The target was the phage head-tail adaptor from Selenomonadales.

Target sequence: MIIGRMKWRITLLRPVKTPDGMGGSKTTYQPVGKVWAEFRNPNVKEIPAVGTVVGDLVRLMSIRRRTDIKRGWRAQNEGRTYDVLHTYDIDRETTVIVCREVVY

Starting minibinder: QREHRRAVLRLALRYKRGGASRSLLRALRREYRRVKRDYRGSRVVRKQLLAIAQVLIDENEEKLAAQQ

Predicted structure:
Amino acid sequence: MIIGRMKWRITLLRPVKTPDGMGGSKTTYQPVGKVWAEFRNPNVKEIPAVGTVVGDLVRLMSIRRRTDIKRGWRAQNEGRTYDVLHTYDIDRETTVIVCREVVY
Amino acid sequence: QREHRRAVLRLALRYKRGGASRSLLRALRREYRRVKRDYRGSRVVRKQLLAIAQVLIDENEEKLAAQQ
Repeated sequence: MIIGRMKWRITLLRPVKTPDGMGGSKTTYQPVGKVWAEFRNPNVKEIPAVGTVVGDLVRLMSIRRRTDIKRGWRAQNEGRTYDVLHTYDIDRETTVIVCREVVY
Repeated sequence: QREHRRAVLRLALRYKRGGASRSLLRALRREYRRVKRDYRGSRVVRKQLLAIAQVLIDENEEKLAAQQ
């Protein structure tokens, strides 16, 4: 256990489109695997209100670098589900997932 | 560099309050280019600002395309 760091176990879900029988499609989600994630706050300390506004729109999660996660994927942690909106690499070892919690 | 953070914030607020629009999309694309070209602060913050702007651009594009 790393003292002073918070890590969450998340399940990554890939969207799969399946015909719905009525000329459209239905999106379901296939688990791809579990990874450790660190939640990040947007780093906007020079404008105090920015973190609240951006935090209402998105959450950031850092994971070990990978290239397969795209907009439309989902992540799950402890009963909470997040839509993946964007990903980017912060360095050679770390991918940041920009996401938004799905509210039912 | 505070200028760019504030600009991204204002655009995010505008989206949160008023939703997608062509004028907002144009402003988002302009600010994305400005951050990419001119932001000289930390790489972490630069990438974060570009990512937030890209999310807002993508959502504007999707919502505007759905109105067609």

All structures and outcomes here came from computation, and none was measured in an experiment.

## Mutant 1

With p.Lys16Arg, predicted binding was essentially unchanged, so the starting design was kept. Lys16, in binder helix 1, lay against target Asp56 and Leu57 and formed a salt bridge with Asp56. Arginine lost the leucine contact but preserved the bridge, suggesting that either positive side chain could serve.

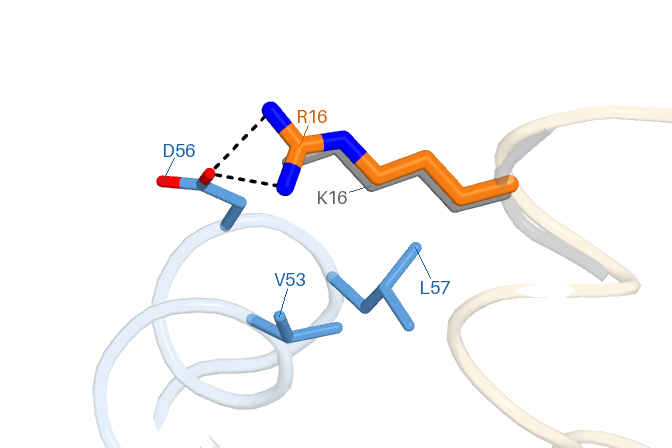
The p.Lys16Arg edit, with the old side chain in gray, the new one in orange, and target Val53, Asp56 and Leu57 in blue. In every panel, a dashed line is a polar contact in that particular model; a bond that most other predictions lack is treated as absent in the text.

## Mutant 2

The pair p.Leu13Gln + p.Lys47Glu was predicted to bind worse than the starting design. Gln13 still met target Val53, but brought a polar amide to a hydrophobic contact. In helix 3, Glu47 stayed against target Tyr88 but could not donate lysine's hydrogen bond to the Asp89 backbone. Either change could have been responsible.

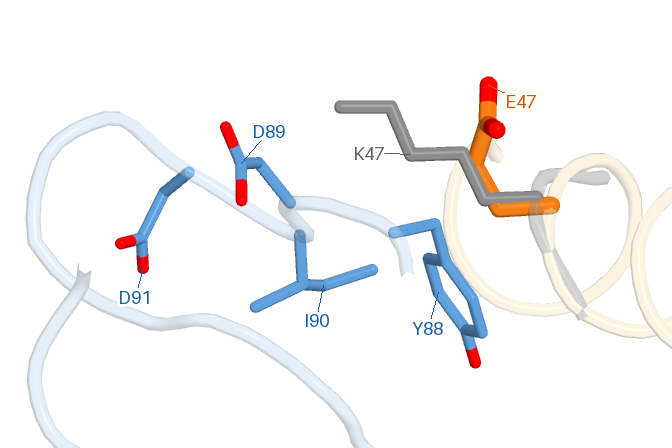
The p.Lys47Glu edit beside target Tyr88, Asp89, Ile90 and Asp91.

## Mutant 3

Predicted binding was greatly reduced by p.Ala12Phe + p.Ala51Arg. Binder Ala12 had only grazed target Val53 and Leu57, while Ala51 had rested against target Tyr88. The larger replacements may not have fitted, but the mutant could not be placed reliably on the target, so its contacts were unknown.

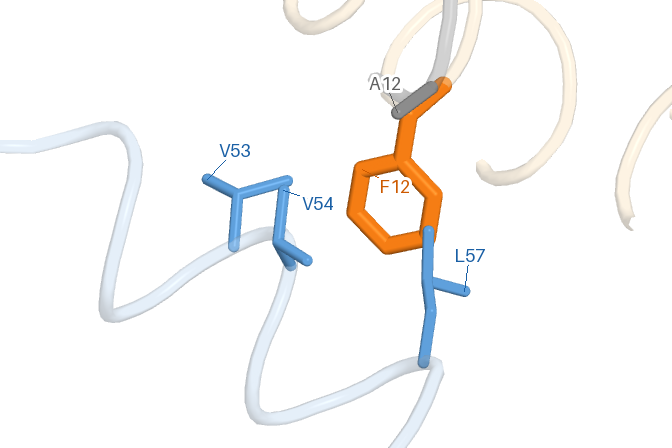
The p.Ala12Phe edit overlaid on the earlier design's pose, near target Val53, Val54 and Leu57.

## Mutant 4

The single edit p.Gln48Glu improved predicted binding and gave the best design so far. In helix 3, Gln48 had touched target Pro42 and Leu60 and hydrogen-bonded to the Asn43 backbone. Glutamate, similar in shape but negatively charged, retained only the Leu60 contact, so the contacts did not explain the gain.

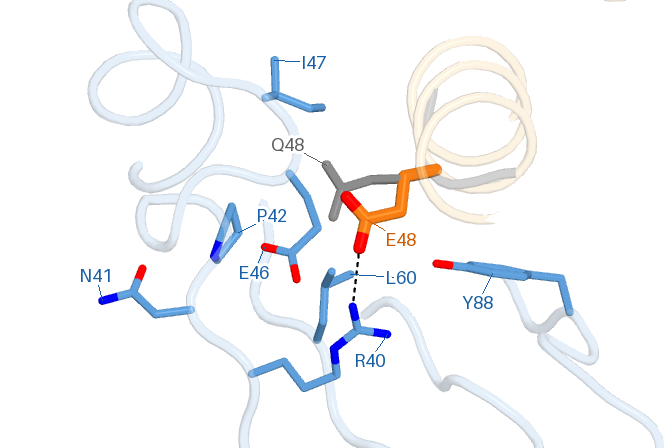
The p.Gln48Glu edit among target residues including Arg40, Pro42, Leu60 and Tyr88.

## Mutant 5

Adding p.Leu9Met + p.Asp58Glu to the Glu48 design weakened the modelled interaction. Leu9 in helix 1 had contacted target Val50, and methionine reached target Val44 and Val54 as well. In helix 3, Glu58 kept aspartate's salt bridge to target Arg71 but no longer nestled against it. Methionine's wider reach may have been unhelpful, or outweighed by a poorer fit of the longer acid.

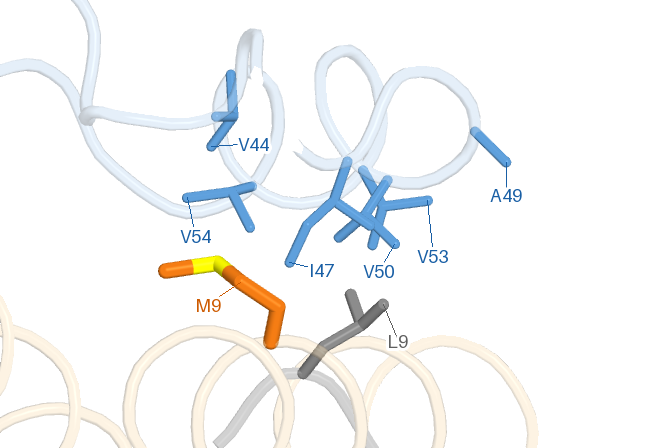
The p.Leu9Met edit with target residues including Val44, Val50 and Val54.

## Mutant 6

The mutant p.Glu48Pro + p.Glu59Phe was predicted to bind far more weakly than the best design so far. Binder position 48 shifted from target Leu60 to Ile47 and Tyr88. Phe59 touched target Leu57, Val58, Leu85 and Arg100, but gave up glutamate's salt bridge to Arg100. Both the missing charge and proline's tendency to distort a helix were plausible causes.

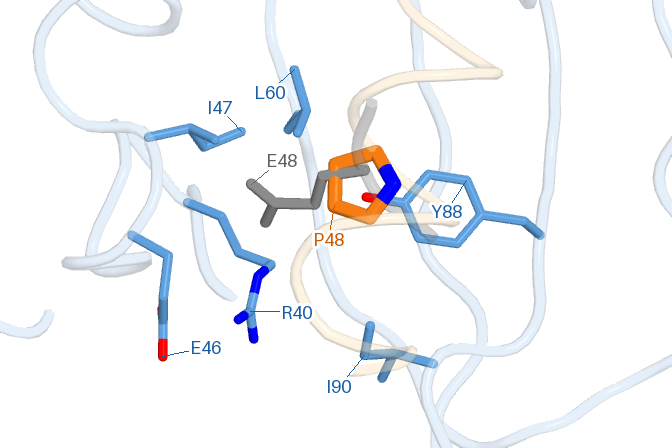
The p.Glu48Pro edit with target residues including Ile47, Leu60 and Tyr88.

## Mutant 7

With p.Gln54Tyr + p.Glu59Asp, predicted binding was reduced. Both helix 3 positions kept their partners: Tyr54 lay against target His86, and Asp59 paired with target Arg100. The contacts offered no clear explanation, although the shorter acid or the bulkier ring may have fitted less comfortably.

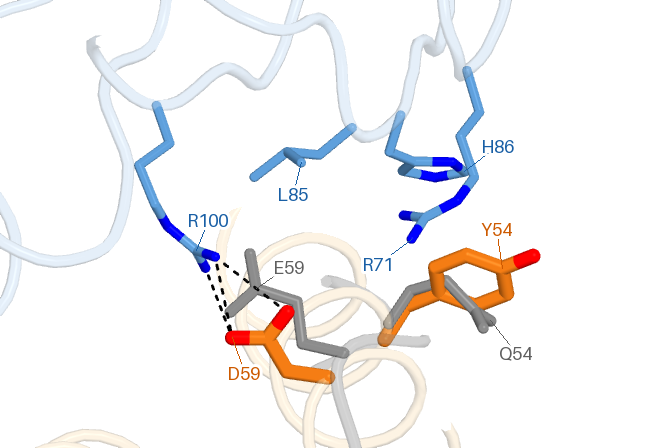
The p.Gln54Tyr + p.Glu59Asp edits near target Arg71, Leu85, His86 and Arg100.

## Mutant 8

The modelled interaction got stronger with p.Arg5Lys + p.Leu9Gly, and both helix 1 edits were carried forward alongside Glu48. Arg5 had only brushed target Glu46, whereas Lys5 formed a salt bridge with it and lay along target Val44 and Ile47. Gly9 largely surrendered leucine's contact with target Val50, and binder Glu48 gained a hydrogen bond to the target Val44 backbone. Removing the leucine may have let lysine settle in, using both its charged tip and its hydrocarbon stem, but neither edit was tested alone.

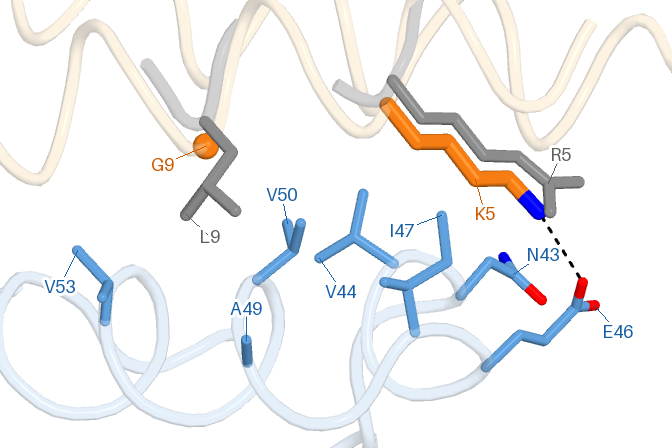
The p.Arg5Lys + p.Leu9Gly edits with target residues including Val44, Glu46, Ile47 and Val50.

## Mutant 9

Predicted binding stayed about level with p.Lys5Arg + p.Glu48Trp, and neither edit was kept. Arg5 still touched target Ile47 but exchanged the Glu46 salt bridge for a hydrogen bond to that residue's backbone. Trp48 lost glutamate's hydrogen bonds to target Asn43 and Val44 and instead met Ile47, Val50 and Val54. New hydrophobic contact may have compensated for the lost polar bonds.

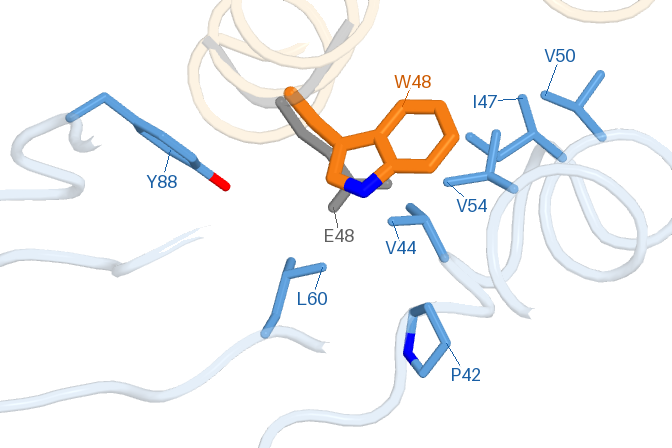
The p.Glu48Trp edit with target residues including Ile47, Val50 and Val54.

## Mutant 10

The combination p.Ala12Val + p.Lys16Glu was predicted to bind worse. Binder Val12, like alanine, made only glancing contact with the target. Glu16 lost the salt bridge to target Asp56, and binder Lys5 slipped off target Ile47. Reversing the charge that had paired with an aspartate seemed the likelier cause, though it was not isolated.

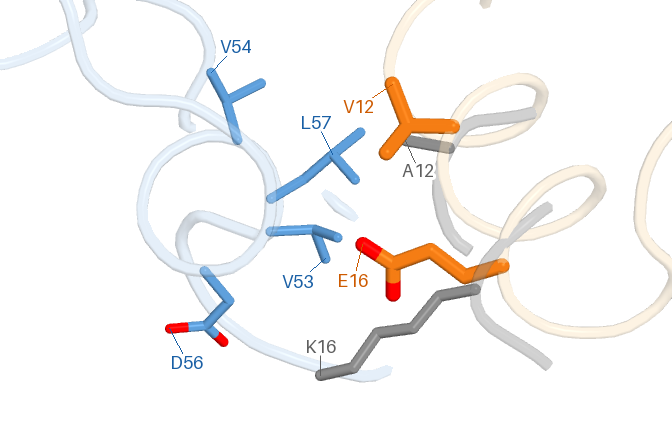
The p.Ala12Val + p.Lys16Glu edits beside target Val53, Val54, Asp56 and Leu57.

## Mutant 11

With p.Leu13Met + p.Glu59Lys, the modelled interaction became much weaker. Met13 preserved leucine's contact with target Val53. Lys59, however, put a positive charge near target Arg100, where glutamate had formed a salt bridge. Turning attraction into repulsion probably contributed, although a cost from methionine could not be excluded.

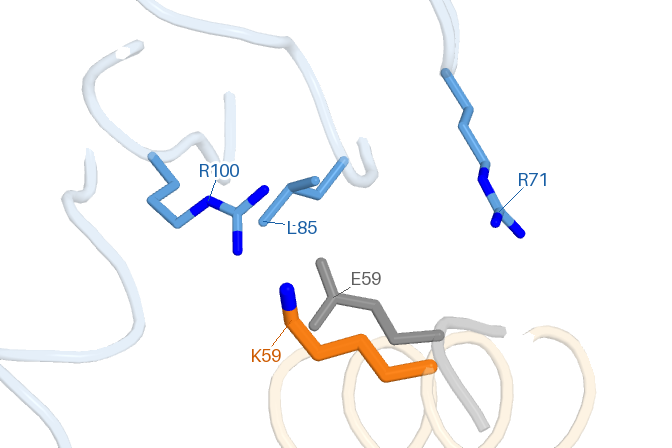
The p.Glu59Lys edit near target Arg71, Leu85 and Arg100.

## Mutant 12

Predicted binding fell sharply with p.Lys5Thr + p.Ala51Pro. The short, neutral Thr5 kept target Ile47 but lost target Val44 and the Glu46 salt bridge. Pro51 still touched target Tyr88, although binder Lys47 went from lying against that residue to a backbone hydrogen bond with it. Proline may have distorted helix 3, compounding the losses in helix 1.

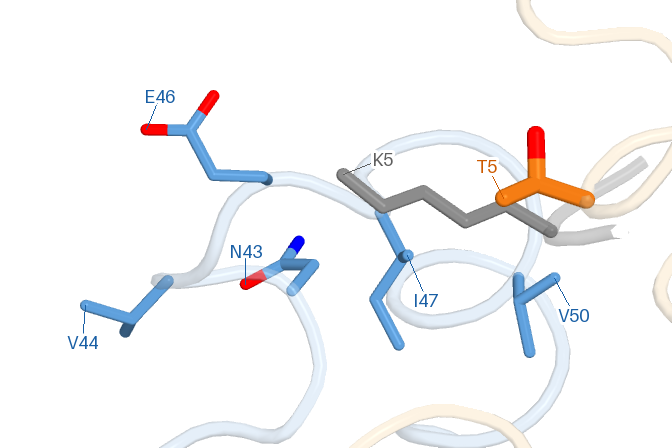
The p.Lys5Thr edit with target residues including Val44, Glu46 and Ile47.

## Mutant 13

The pair p.Ala51Gly + p.Glu59Pro was predicted to bind far worse, and no trustworthy bound arrangement emerged. The edits removed the methyl group facing target Tyr88 and the acid paired with target Arg100. Glycine and proline also both tend to destabilize helices, so helix 3 itself may have suffered.

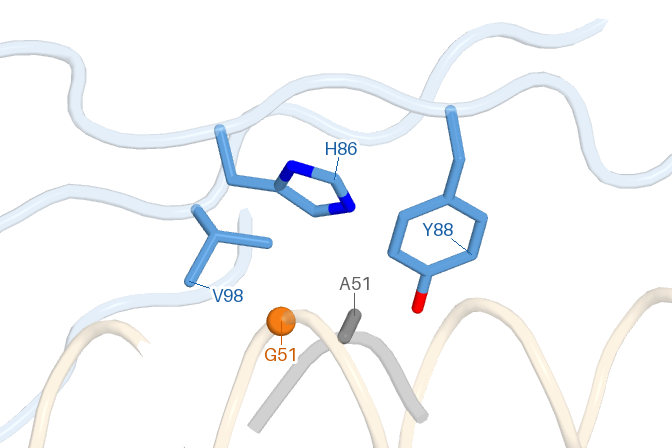
The p.Ala51Gly edit beside target His86, Tyr88 and Val98.

## Mutant 14

Introducing p.Glu59Leu + p.Glu62Lys reduced predicted binding. These helix 3 glutamates had formed salt bridges with target Arg100 and Arg71, respectively. Leu59 scarcely reached Arg100, and Lys62 found no lasting partner. The result suggested that this basic patch of the target preferred acidic neighbors, though contacts also shifted around binder Lys5 and Glu48.

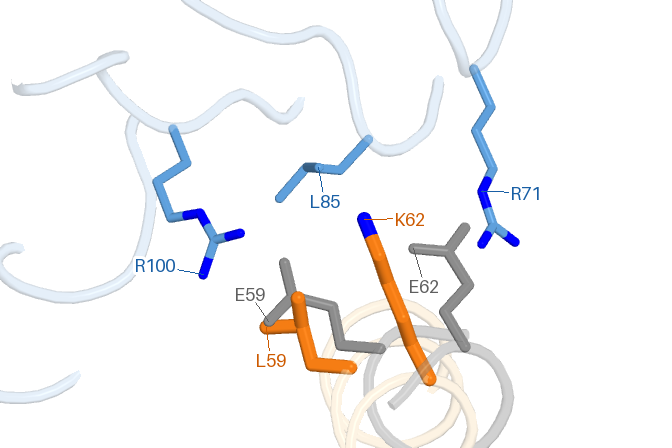
The p.Glu59Leu + p.Glu62Lys edits near target Arg71, Leu85 and Arg100.

## Mutant 15

On its own, p.Glu59Met weakened the modelled interaction. Methionine only skimmed target Leu85 and Arg100, with no salt bridge, and binder Gln54 lost its contact with target His86. This edit isolated position 59 and suggested that a flexible side chain of similar length could not substitute for the negative charge.

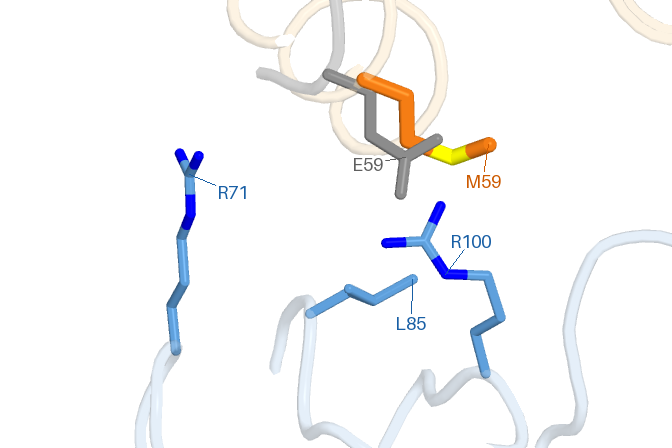
The p.Glu59Met edit near target Arg71, Leu85 and Arg100.

## Mutant 16

The mutant p.His4Tyr + p.Ala53Leu was predicted to bind more tightly and became the best design so far. Neither binder position 4 in helix 1 nor position 53 in helix 3 had a persistent target contact, before or after. An indirect effect on the binder's fold was possible, but the contacts left the gain unexplained.

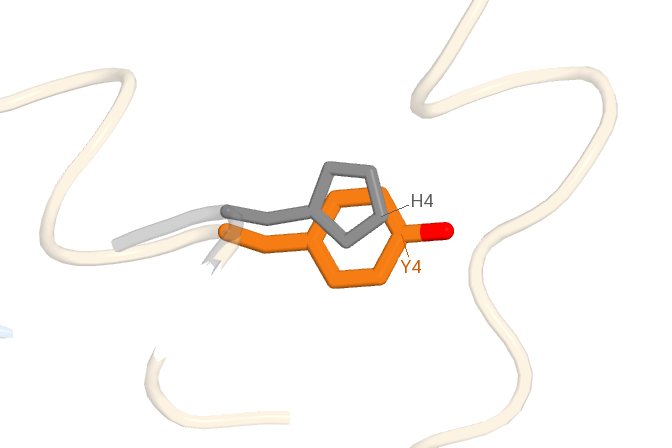
The p.His4Tyr edit, with no target residue close enough to be drawn.

## Mutant 17

Against that new design, p.Leu13Met + p.Glu59Ile greatly reduced predicted binding. Binder position 13 moved from target Val53 to Ala49, and Ile59 met target Leu57 instead of bridging to Arg100. Binder Glu62 picked up that arginine, while binder Arg2 and Arg6 lost their hold on target Ile47. Such scattered changes suggested that the whole binder had shifted.

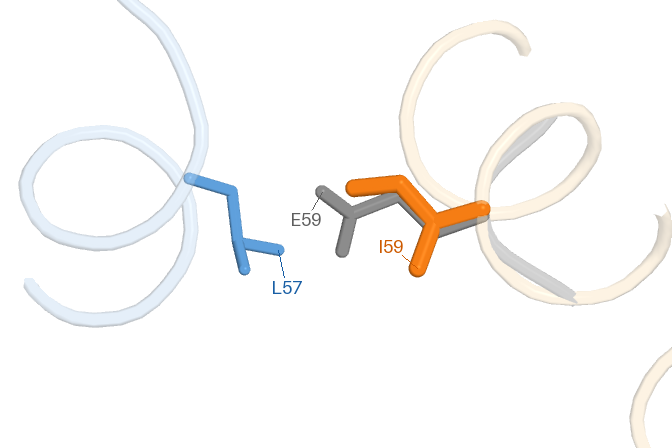
The p.Glu59Ile edit near target Leu57, with the old binder overlaid on the new pose.

## Mutant 18

The modelled interaction got much weaker with p.Glu48Met alone. Glu48 had sat against target Pro42 and Asn43, hydrogen-bonding to the Asn43 side chain and the backbones of target Asn43 and Val44. Methionine made only faint contact with target Leu60 and Tyr88, and binder Arg2 and Lys5 lost contacts too. Unlike tryptophan earlier, it apparently gained too little hydrophobic contact to offset the missing hydrogen bonds.

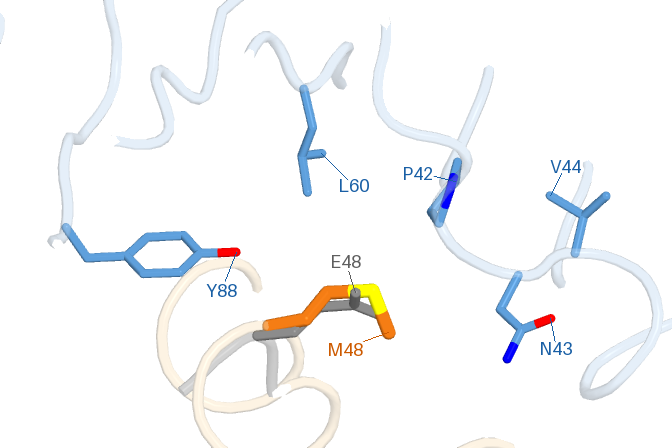
The p.Glu48Met edit among target Pro42, Asn43, Val44, Leu60 and Tyr88.

## Mutant 19

With p.Lys16Phe + p.Val44Tyr, the binder was predicted to bind more weakly. Phe16 leaned on target Val53, forfeiting the Asp56 salt bridge. In helix 3, Tyr44 kept valine's contact with target Ile90, which binder Lys47 now also engaged. That addition seemingly failed to cover the helix 1 losses, which included the bridge from binder Arg2 to target Glu46.

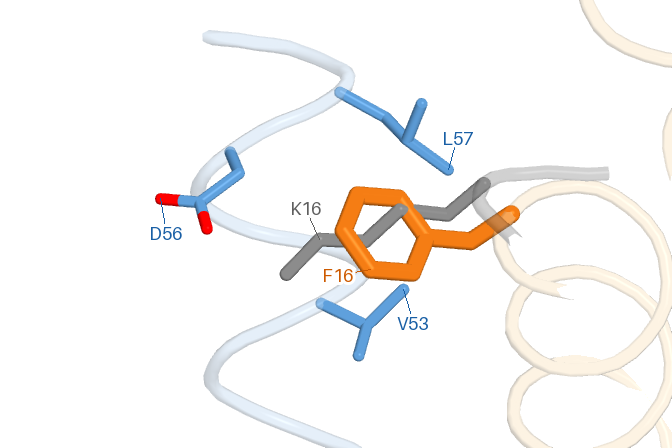
The p.Lys16Phe edit beside target Val53, Asp56 and Leu57.

## The final design and what the predictions favored

The overall best was mutant 16, carrying p.His4Tyr + p.Arg5Lys + p.Leu9Gly + p.Gln48Glu + p.Ala53Leu. It was predicted to bind far better than the starting design, and its interface was modelled with confidence.

Final sequence: QREYKRAVGRLALRYKRGGASRSLLRALRREYRRVKRDYRGSRVVRKELLAILQVLIDENEEKLAAQQ

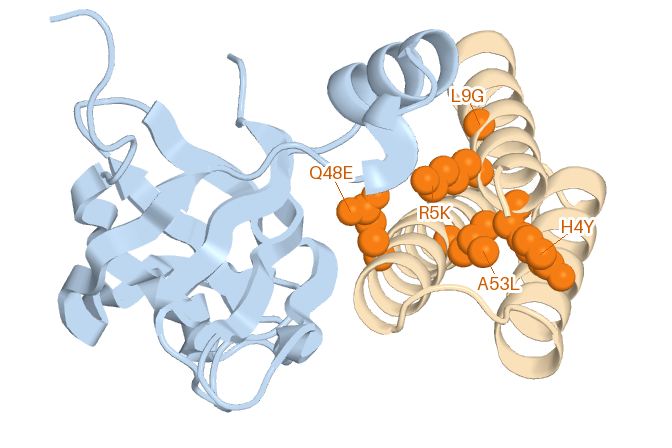
The whole final complex, with the target in pale blue, the binder in pale orange, and side chains that differ from the start as orange spheres.

Along binder helix 1, the predictions favored positive side chains facing the target's acids: Arg2 and Lys5 at target Glu46, and lysine or arginine at position 16 for target Asp56. Binder Leu13 and Tyr15 covered the hydrophobic target residues Val53 and Leu57. Position 9 needed no large side chain, at least alongside Lys5.

Along helix 3, they favored acids facing the target's arginines, with Asp58 and Glu62 at target Arg71 and, most clearly, Glu59 at target Arg100. Every mutant that replaced Glu59 was predicted to bind worse, even the one with aspartate. Glutamate was also favored at position 48, where it hydrogen-bonded to target Asn43 and Val44, although tryptophan was tolerated together with Arg5. Between these polar sites, small Ala51 fitted against target Tyr88, while binder Ile52 and Val55 supplied hydrophobic contact. Binder Tyr4 and Leu53 were favored as a pair despite having no steady target partner.

The predictions argued against neutralizing or reversing the charges at binder positions 16 and 59, and against methionine at 48. Replacing Ala51 or putting proline into helix 3 also looked best avoided, though those edits were only tested in pairs.